Client: The target is a putative endonuclease from Pelagibacterium.

Target sequence: MGAQRYYYVYILASGIGGTLYVGVTNDLFRRIGEHRDKAVAGFTRAYDVERLVYYETHESIDGAIEREKRLKRWRRGWKVQLIEEQNPNWVDLFAGLRP

Starting nanobody sequence: AVQLQASGGGFVQPGGSLRLSCAASGFSVSNFAMGWFRQAPGKEREFVSYITQIVGVTYYADSVKGRFTISRDNSKNTVYLQMNSLRAEDTATYYCAKAYAFLSGNPEGGVTYWGQGTQVTVSS

Predicted complex (target, then binder):
Amino acid sequence: MGAQRYYYVYILASGIGGTLYVGVTNDLFRRIGEHRDKAVAGFTRAYDVERLVYYETHESIDGAIEREKRLKRWRRGWKVQLIEEQNPNWVDLFAGLRP
Amino acid sequence: AVQLQASGGGFVQPGGSLRLSCAASGFSVSNFAMGWFRQAPGKEREFVSYITQIVGVTYYADSVKGRFTISRDNSKNTVYLQMNSLRAEDTATYYCAKAYAFLSGNPEGGVTYWGQGTQVTVSS
């Protein structure tokens, strides 16, 4: 049995109702930290888009990439609906990722 | 290897209760959306409930809201469905499922693995 790797498709927001960013990574804690570091440095291409408002876990890299591409094509309203169905108050989920 | 073992079904009178269990191996239930679906003979499989990887987030089909409760015990790697106030129309084979996400418009669309079913029969 080989080691199982996980892949995460996630959505960041600049705040409630703010700018959204969709990404994929195999290390969610490190990736979100990188987004936060860029926001602090003030050299982000995006506007302090650092709040983790949604994520989902995949065991297949191809499945994760396909899902990320699909979400990127969604209208903003559909992404907002996905977020609010699972995180209606747009709480930053980053702290809850660590046990 | 991923395995899902559903259990806890049986015969019960209307108004009664049952608790279904879905024991998982090969992955941690806390990392995924985990769901219950059911299928009565001659009918399409239908969504019952999900518990997602996001803490405190659960979903229920309208037909079971207020009667069924999904929960997760991470120390036992097991998902439960507490079914109260059972009705004849709840009679079905119940399936546990592992999914990358709950997709509200297509609840089966995120499923990556189906468990074996457990029979629930509610008879007057």
């Amino acid at each position: 049995m080989g080691a199982q790797r996980y892949y995460y498709v996630y959505i960041l927001a600049s705040g409630i109702g703010g700018t959204l960013y969709v990404g994929v990574t195999n290390d969610l804690f490190r990736r979100i930290g990188e987004h936060r570091d860029k926001a602090v440095a003030g050299f982000t291409r995006a506007y302090d888009v650092e709040r983790l408002v949604y994520y989902e876990t995949h065991e297949s890299i191809d499945g994760a990439i396909e899902r990320e591409k699909r979400l990127k094509r969604w209208r903003r309203g559909w992404k907002v609906q996905l977020i609010e169905e699972q995180n209606p108050n747009w709480v930053d989920l980053f702290a809850g990722l660590r046990p | 290897a991923v395995q899902l073992q559903a259990s806890g079904g049986g015969f019960v009178q209307p108004g009664g209760s049952l608790r279904l269990s879905c024991a998982a191996s090969g992955f941690s239930v806390s990392n995924f959306a985990m769901g219950w679906f059911r299928q009565a003979p001659g009918k399409e499989r239908e969504f019952v409930s999900y518990i997602t990887q996001i803490v405190g987030v659960t979903y229920y089909a309208d037909s079971v809201k207020g009667r069924f409760t999904i929960s997760r015990d991470n120390s036992k790697n097991t998902v439960y469905l507490q079914m109260n106030s059972l009705r004849a129309e709840d009679t079905a084979t119940y399936y546990c499922a592992k999914a990358y996400a709950f997709l509200s418009g297509n609840p089966e669309g995120g499923v990556t693995y189906w468990g074996q079913g457990t029979q629930v029969t509610v008879s007057s």

Consultant: All structures here, and all verdicts on whether binding rises, falls or holds, are computed rather than measured.

Client: If F27W/F32H/Y100H, numbered sequentially along the nanobody, were adopted, would it be worth keeping?

Consultant: No, predicted binding declines sharply. In the starting binder, F32 rests against target Y6, T57 and E59, Y100 lies against target E56, H58 and R67, and F27 is peripheral. The mutant cannot be placed reliably. Smaller, more polar histidines may cover those patches poorly, but no substitution can be singled out.

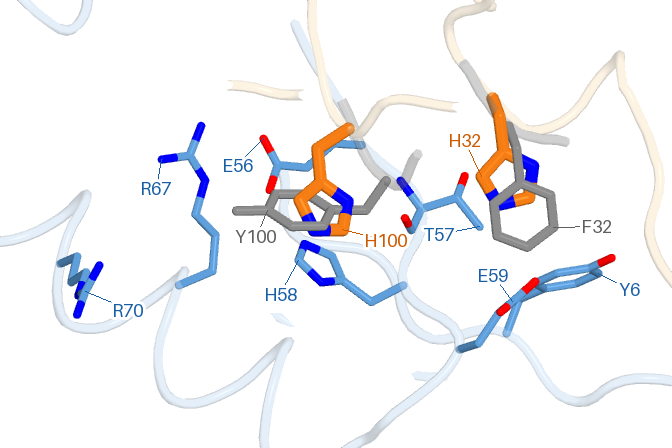
Y100H and F32H near target Y6, E56, H58, E59 and R67, with old side chains gray, new ones orange and target residues blue. Each close-up shows one of several predicted models, with close polar atoms joined by dashes; some don't hold up in repeat predictions, and the text doesn't count them.

Client: Would K98H be considered an affinity-maturing change?

Consultant: No, it is predicted to erode affinity severely. K98, in the binder's CDR3, forms a salt bridge with target E59, and the mutant has no dependable binding geometry. Histidine is shorter and mostly uncharged, so it probably cannot sustain that pairing.

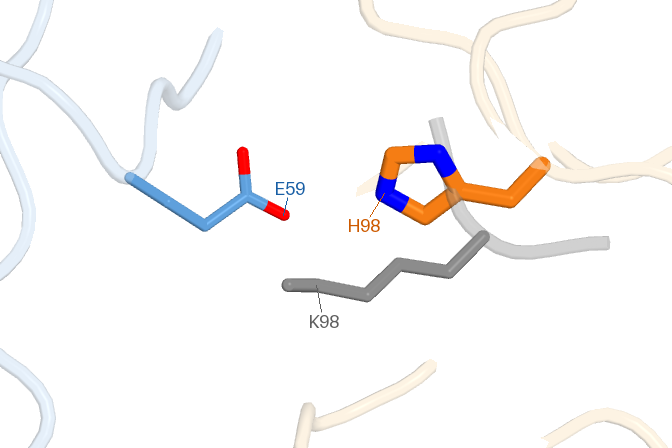
K98H beside target E59.

Client: Does F102N weaken or strengthen binding?

Consultant: It weakens predicted binding. F102 in CDR3 only grazes target Q86, yet with asparagine the binder's placement becomes uncertain. So faint a contact does not explain the loss.

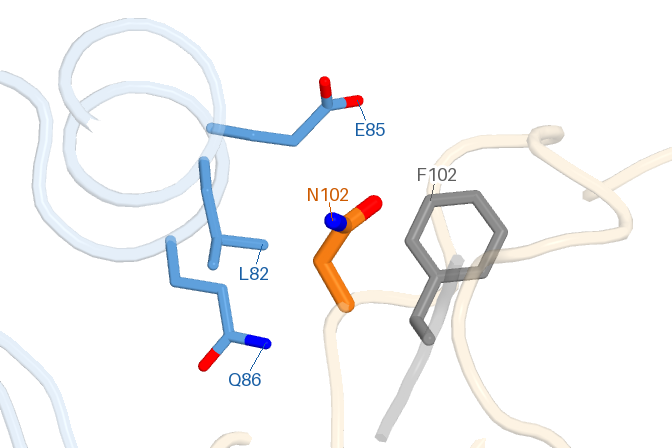
F102N near target L82, E85 and Q86.

Client: Can you tell me whether F32H/V57T/Y100K damages the interface?

Consultant: Yes, modelled binding suffers badly, and no clear complex emerges. The binder gives up the F32 and Y100 rings, along with V57, which sits against target Q86. Lost aromatic packing is a plausible cause, though the effects cannot be separated.

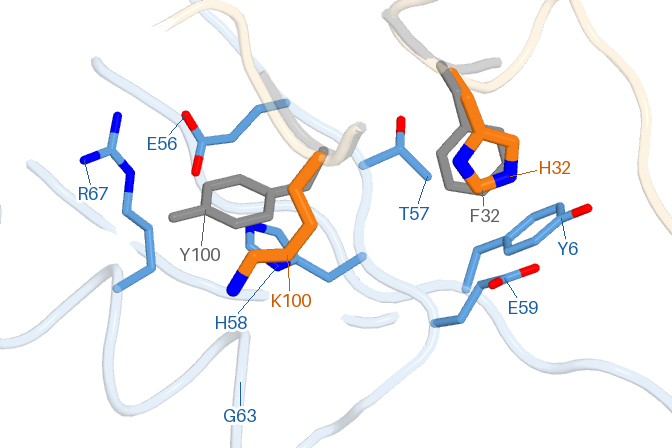
Y100K and F32H, laid onto the earlier design's pose, near target Y6, E56, H58, E59 and R67.

Client: Assuming the L103T mutant were built, would it beat the current lead?

Consultant: Most likely, yes, by the predictions, and it becomes the current lead. L103 in CDR3 brushes target R67, whereas threonine brushes target L82 and E85. Binder S104 gains a backbone hydrogen bond to target E85, while binder A101 eases off target E56. The benefit may come from the loop settling differently around a smaller, polar residue.

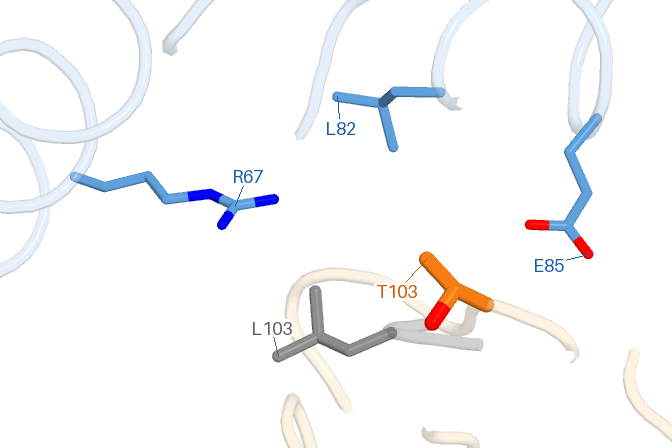
L103T among target R67, L82 and E85.

Client: Would V57R be worth adding to that?

Consultant: Not especially; predicted binding barely changes, so valine stays. Arginine at this CDR2 position keeps the contact with target Q86 and reaches target P88. Binder N31 and Q53 lose their packing against target Y6 and Y55, respectively, which may cancel any gain.

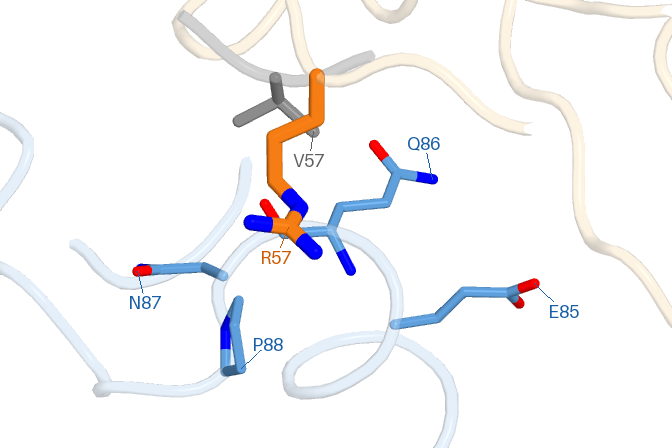
V57R alongside target E85, Q86, N87 and P88.

Client: Would F32R count as affinity maturation?

Consultant: No, computed affinity falls steeply. Arginine in this CDR1 position still meets target Y6 and T57 but not E59, despite the opposite charge. Neighbouring binder N31 also loses its contact with target Y6 and its backbone hydrogen bond to target T57. The flat phenylalanine ring seems to seat this stretch of loop.

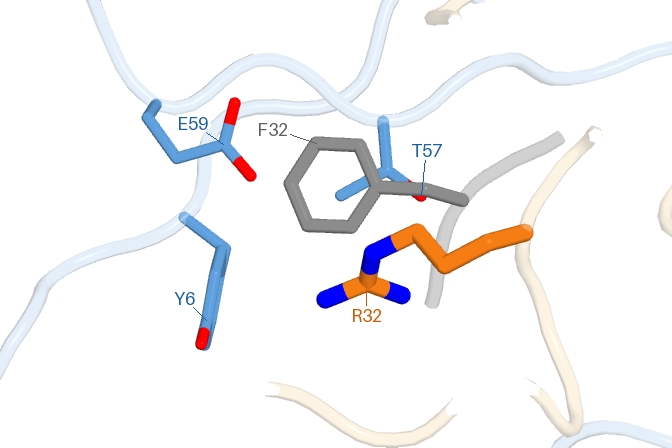
F32R with target Y6, T57 and E59.

Client: Does F32R/Y50W/K98I strengthen binding or weaken it?

Consultant: It greatly weakens predicted binding, leaving no trustworthy pose. F32R is already unfavorable alone, and isoleucine cannot replace the salt bridge from binder K98 to target E59. Binder Y50 only skims target E85 and Q86, and the part tryptophan plays is unclear.

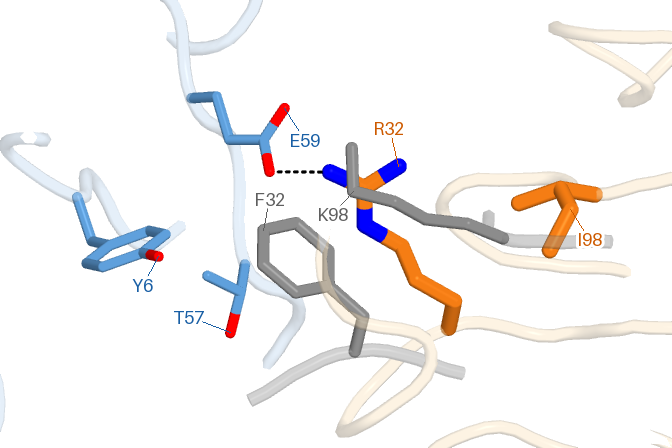
F32R and K98I near target Y6, T57 and E59.

Client: Would G26R damage the interface?

Consultant: No, binding is expected to hold, though the substitution is not carried forward. Binder G26 has a glancing contact with target E59, and arginine an equally faint one with target Q4. This edge of CDR1 appears to contribute little.

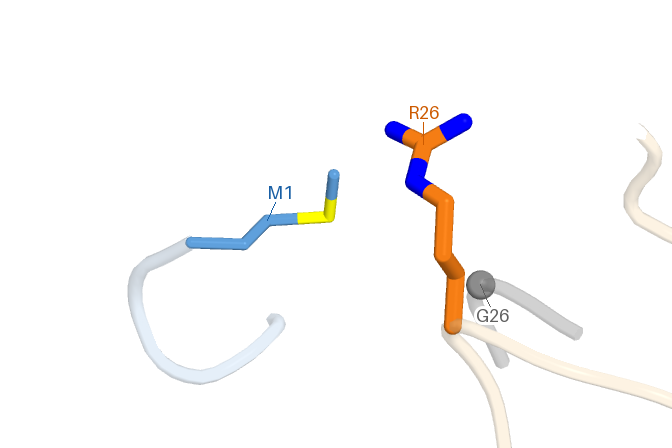
G26R with target M1.

Client: If K98R were built, would it outdo the current lead?

Consultant: Probably not; they are predicted to be even, and lysine stays. Arginine preserves the salt bridge to target E59. Set beside histidine, this suggests that a positive charge on a long side chain is what counts.

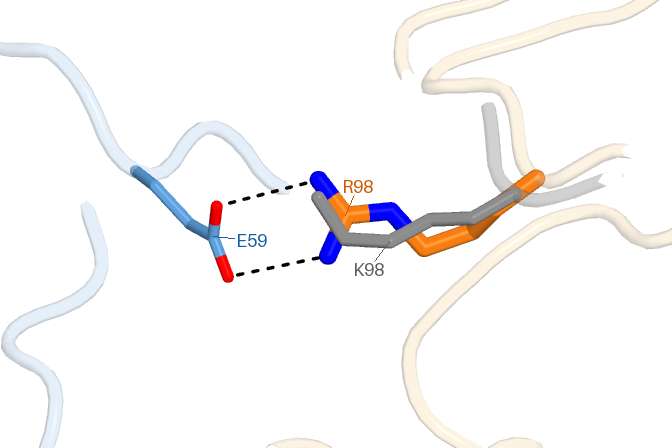
K98R beside target E59.

Client: If S28R/V55L/V57A were adopted, would it be worth keeping?

Consultant: Yes, predicted binding improves, making this the current lead. In CDR2, V55 has no stable contact, but the longer leucine reaches target N87 and L93. Binder A57 still touches target Q86, to which binder T52 gains a hydrogen bond. Binder R28, like serine, only grazes target Y6, and binder N31 loses its packing there. The new hydrophobic contact is an appealing explanation, but the substitutions share the credit.

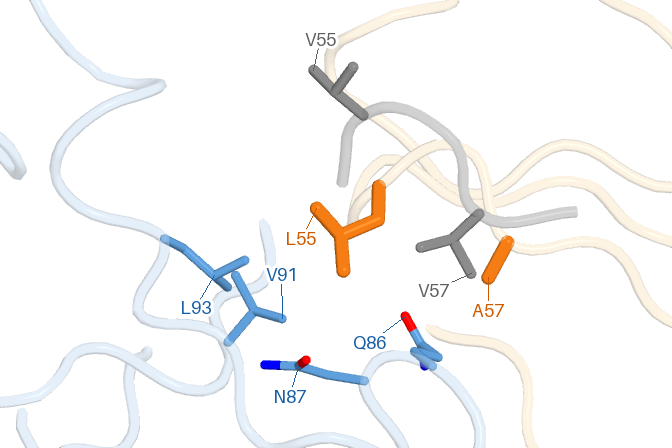
V55L and V57A near target Q86, N87, V91 and L93.

Client: Would I54R/L55F/Y100W mature affinity?

Consultant: No, it erodes modelled affinity heavily. Binder I54 nestles among target Y54, Y55, Q86 and L93; arginine keeps only Y55, albeit with hydrogen bonds. Binder F55 and W100 retain their predecessors' partners, but the hydrogen bonds from binder N31 to target T57 and binder T52 to target Q86 disappear. A charge in a largely hydrophobic patch may be the trouble, though the bulkier rings could contribute.

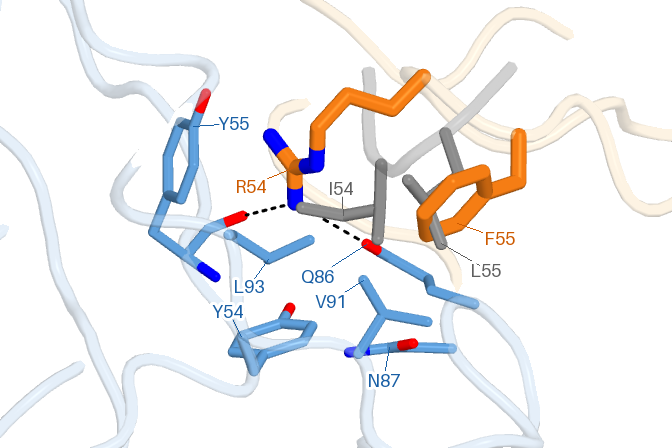
I54R and L55F among target Y54, Y55, Q86, N87 and L93.

Client: Does Y50F weaken or strengthen binding?

Consultant: Neither; predicted binding is steady, and tyrosine stays. Removing the hydroxyl from this CDR2 residue ends a marginal contact with target E85, while binder Q53 gains a backbone hydrogen bond to target Y55. The hydroxyl looks dispensable.

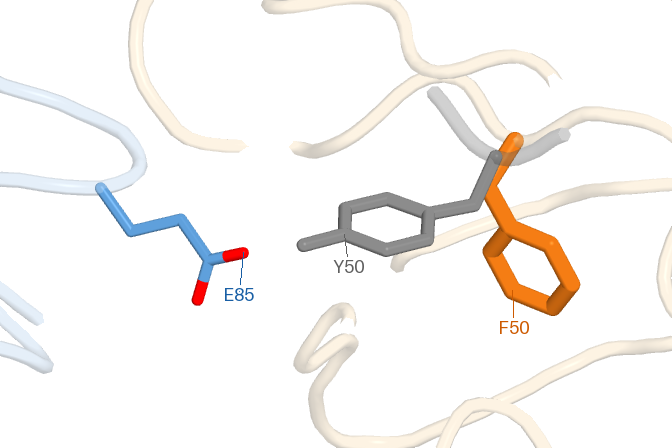
Y50F near target E85.

Client: Can you tell me whether K98H damages the interface of the current lead?

Consultant: Yes, computed binding again suffers greatly. The lysine that pairs with target E59 is gone, and the mutant finds no convincing placement. The gains elsewhere apparently cannot make up for that salt bridge.

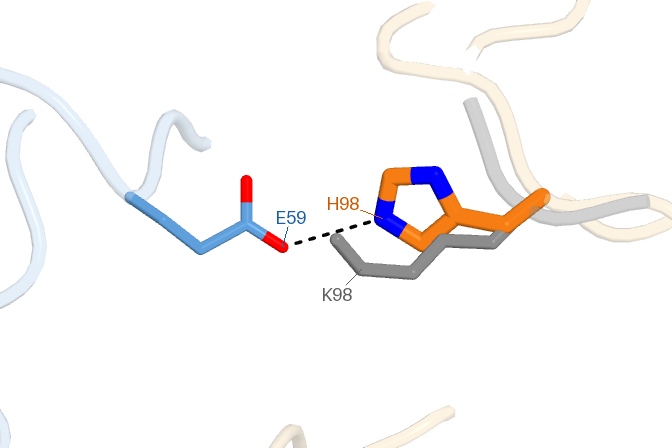
K98H with target E59.

Client: Assuming L55Q/A57L/A101K were built, would it beat the current lead?

Consultant: Probably not; it is predicted to fall far short, with no reliable complex to inspect. Glutamine puts a polar group where binder L55 meets target N87 and L93, and leucine adds bulk beside target Q86. Lysine replaces the small binder A101, which lightly touches target Y54, E56 and R67. Either lost hydrophobic contact or crowding could be responsible.

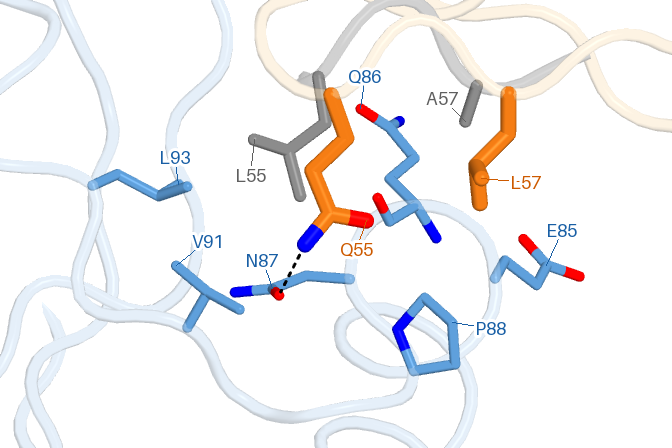
L55Q and A57L near target Q86, N87, P88 and L93.

Client: Would Y100Q be worth adopting?

Consultant: No, predicted binding drops a long way. The CDR3 tyrosine spans target E56, H58 and R67, whereas glutamine contacts target T57 and H58. With this position changed alone, the loss suggests that a broad ring is needed to bridge the target's strand and the helix carrying R67.

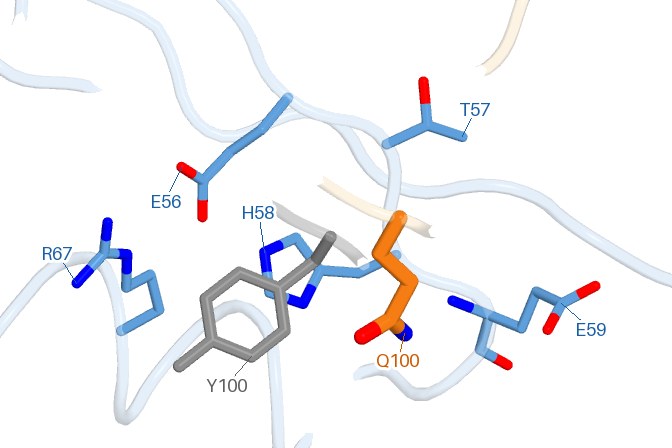
Y100Q among target E56, T57, H58 and R67.

Client: Would L55S be an affinity-maturing substitution?

Consultant: No, it lowers expected affinity. Serine hydrogen-bonds to the backbone of target Q86 but gives up leucine's contacts with target N87 and L93. Binder T52 loses its hydrogen bond to target Q86, and binder Q53 and A57 lose packing too. Nonpolar reach seems more valuable here than an added polar bond.

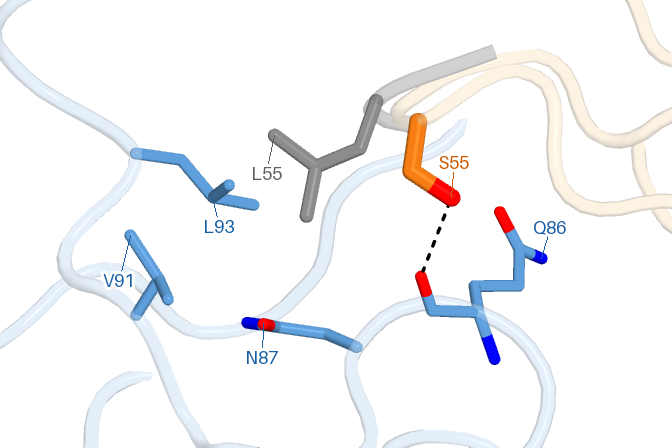
L55S near target Q86, N87, V91 and L93.

Client: Does F27K/F32Y/L55I strengthen or weaken binding?

Consultant: It weakens predicted binding drastically, and the mutant's position is unresolved. Binder F27 skims target Y6 and E59, binder F32 lies against both, and binder L55 meets target N87 and L93. Tyrosine's hydroxyl or isoleucine's branching might fit poorly, or lysine might unsettle CDR1; the contacts cannot say which.

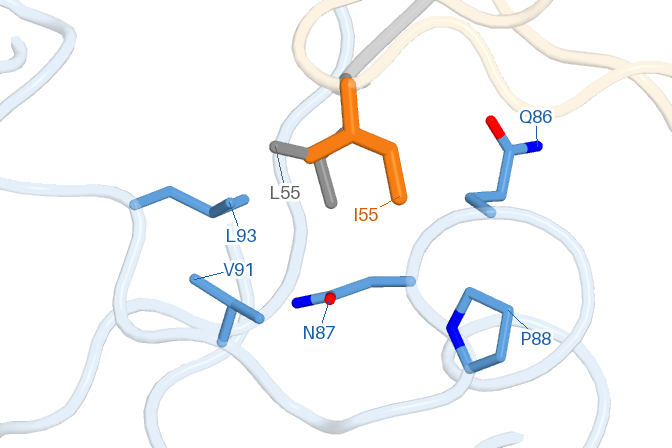
L55I near target Q86, N87, P88 and L93.

Client: Could you say whether N31L damages the interface?

Consultant: No, it is predicted to benefit binding, and it is kept. Leucine in CDR1 preserves the backbone hydrogen bond to target T57 and adds packing against target Y6 and T57, plausibly because a nonpolar side chain suits their ring and methyl group. Binder Q53 also gains a backbone hydrogen bond to target Y55.

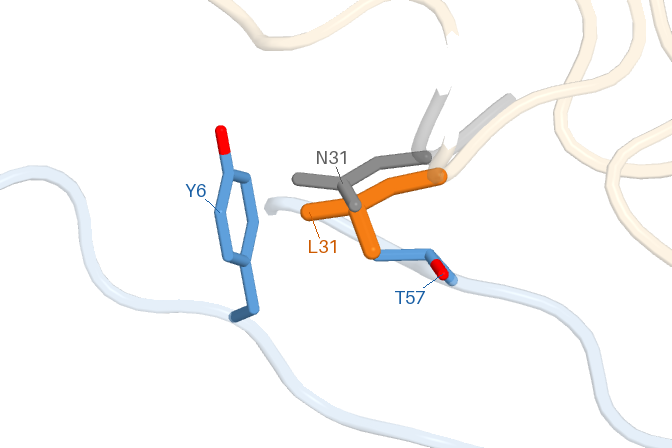
N31L beside target Y6 and T57.

Client: Which design comes out best overall?

Consultant: The one carrying S28R/N31L/V55L/V57A/L103T. It is predicted to bind far better than the start, and its interface is modelled with confidence.

Final sequence: AVQLQASGGGFVQPGGSLRLSCAASGFRVSLFAMGWFRQAPGKEREFVSYITQILGATYYADSVKGRFTISRDNSKNTVYLQMNSLRAEDTATYYCAKAYAFTSGNPEGGVTYWGQGTQVTVSS

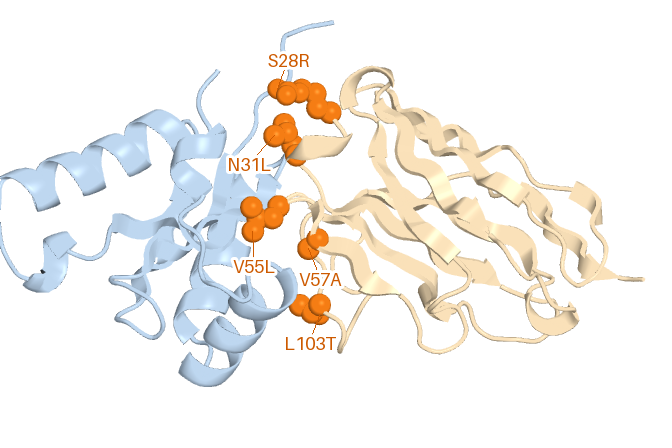
The whole final complex, with the target pale blue, the binder pale orange and side chains that differ from the start as orange spheres.

Client: What does this target want from a binder?

Consultant: The predictions favor aromatic rings at binder F32, against target Y6, T57 and E59, and at binder Y100, across target E56, H58 and R67. They also favor lysine or arginine at binder position 98 to pair with target E59. Aliphatic side chains suit binder positions 31, 54 and 55, with the first covering target Y6 and the others meeting target L93. Hydrogen bonds complete the interface, from binder Q53 to target Y55 and from binder T52, Y59, F102 and S104 to the target's E85 and Q86 stretch.

On the binder, threonine is preferred to leucine at 103, while 26, 50 and 57 tolerate some variation. The predictions argue against removing the charge at 98, trading the rings at 32, 100 or 102 for polar side chains, or shrinking 55 to serine, even when that buys a hydrogen bond.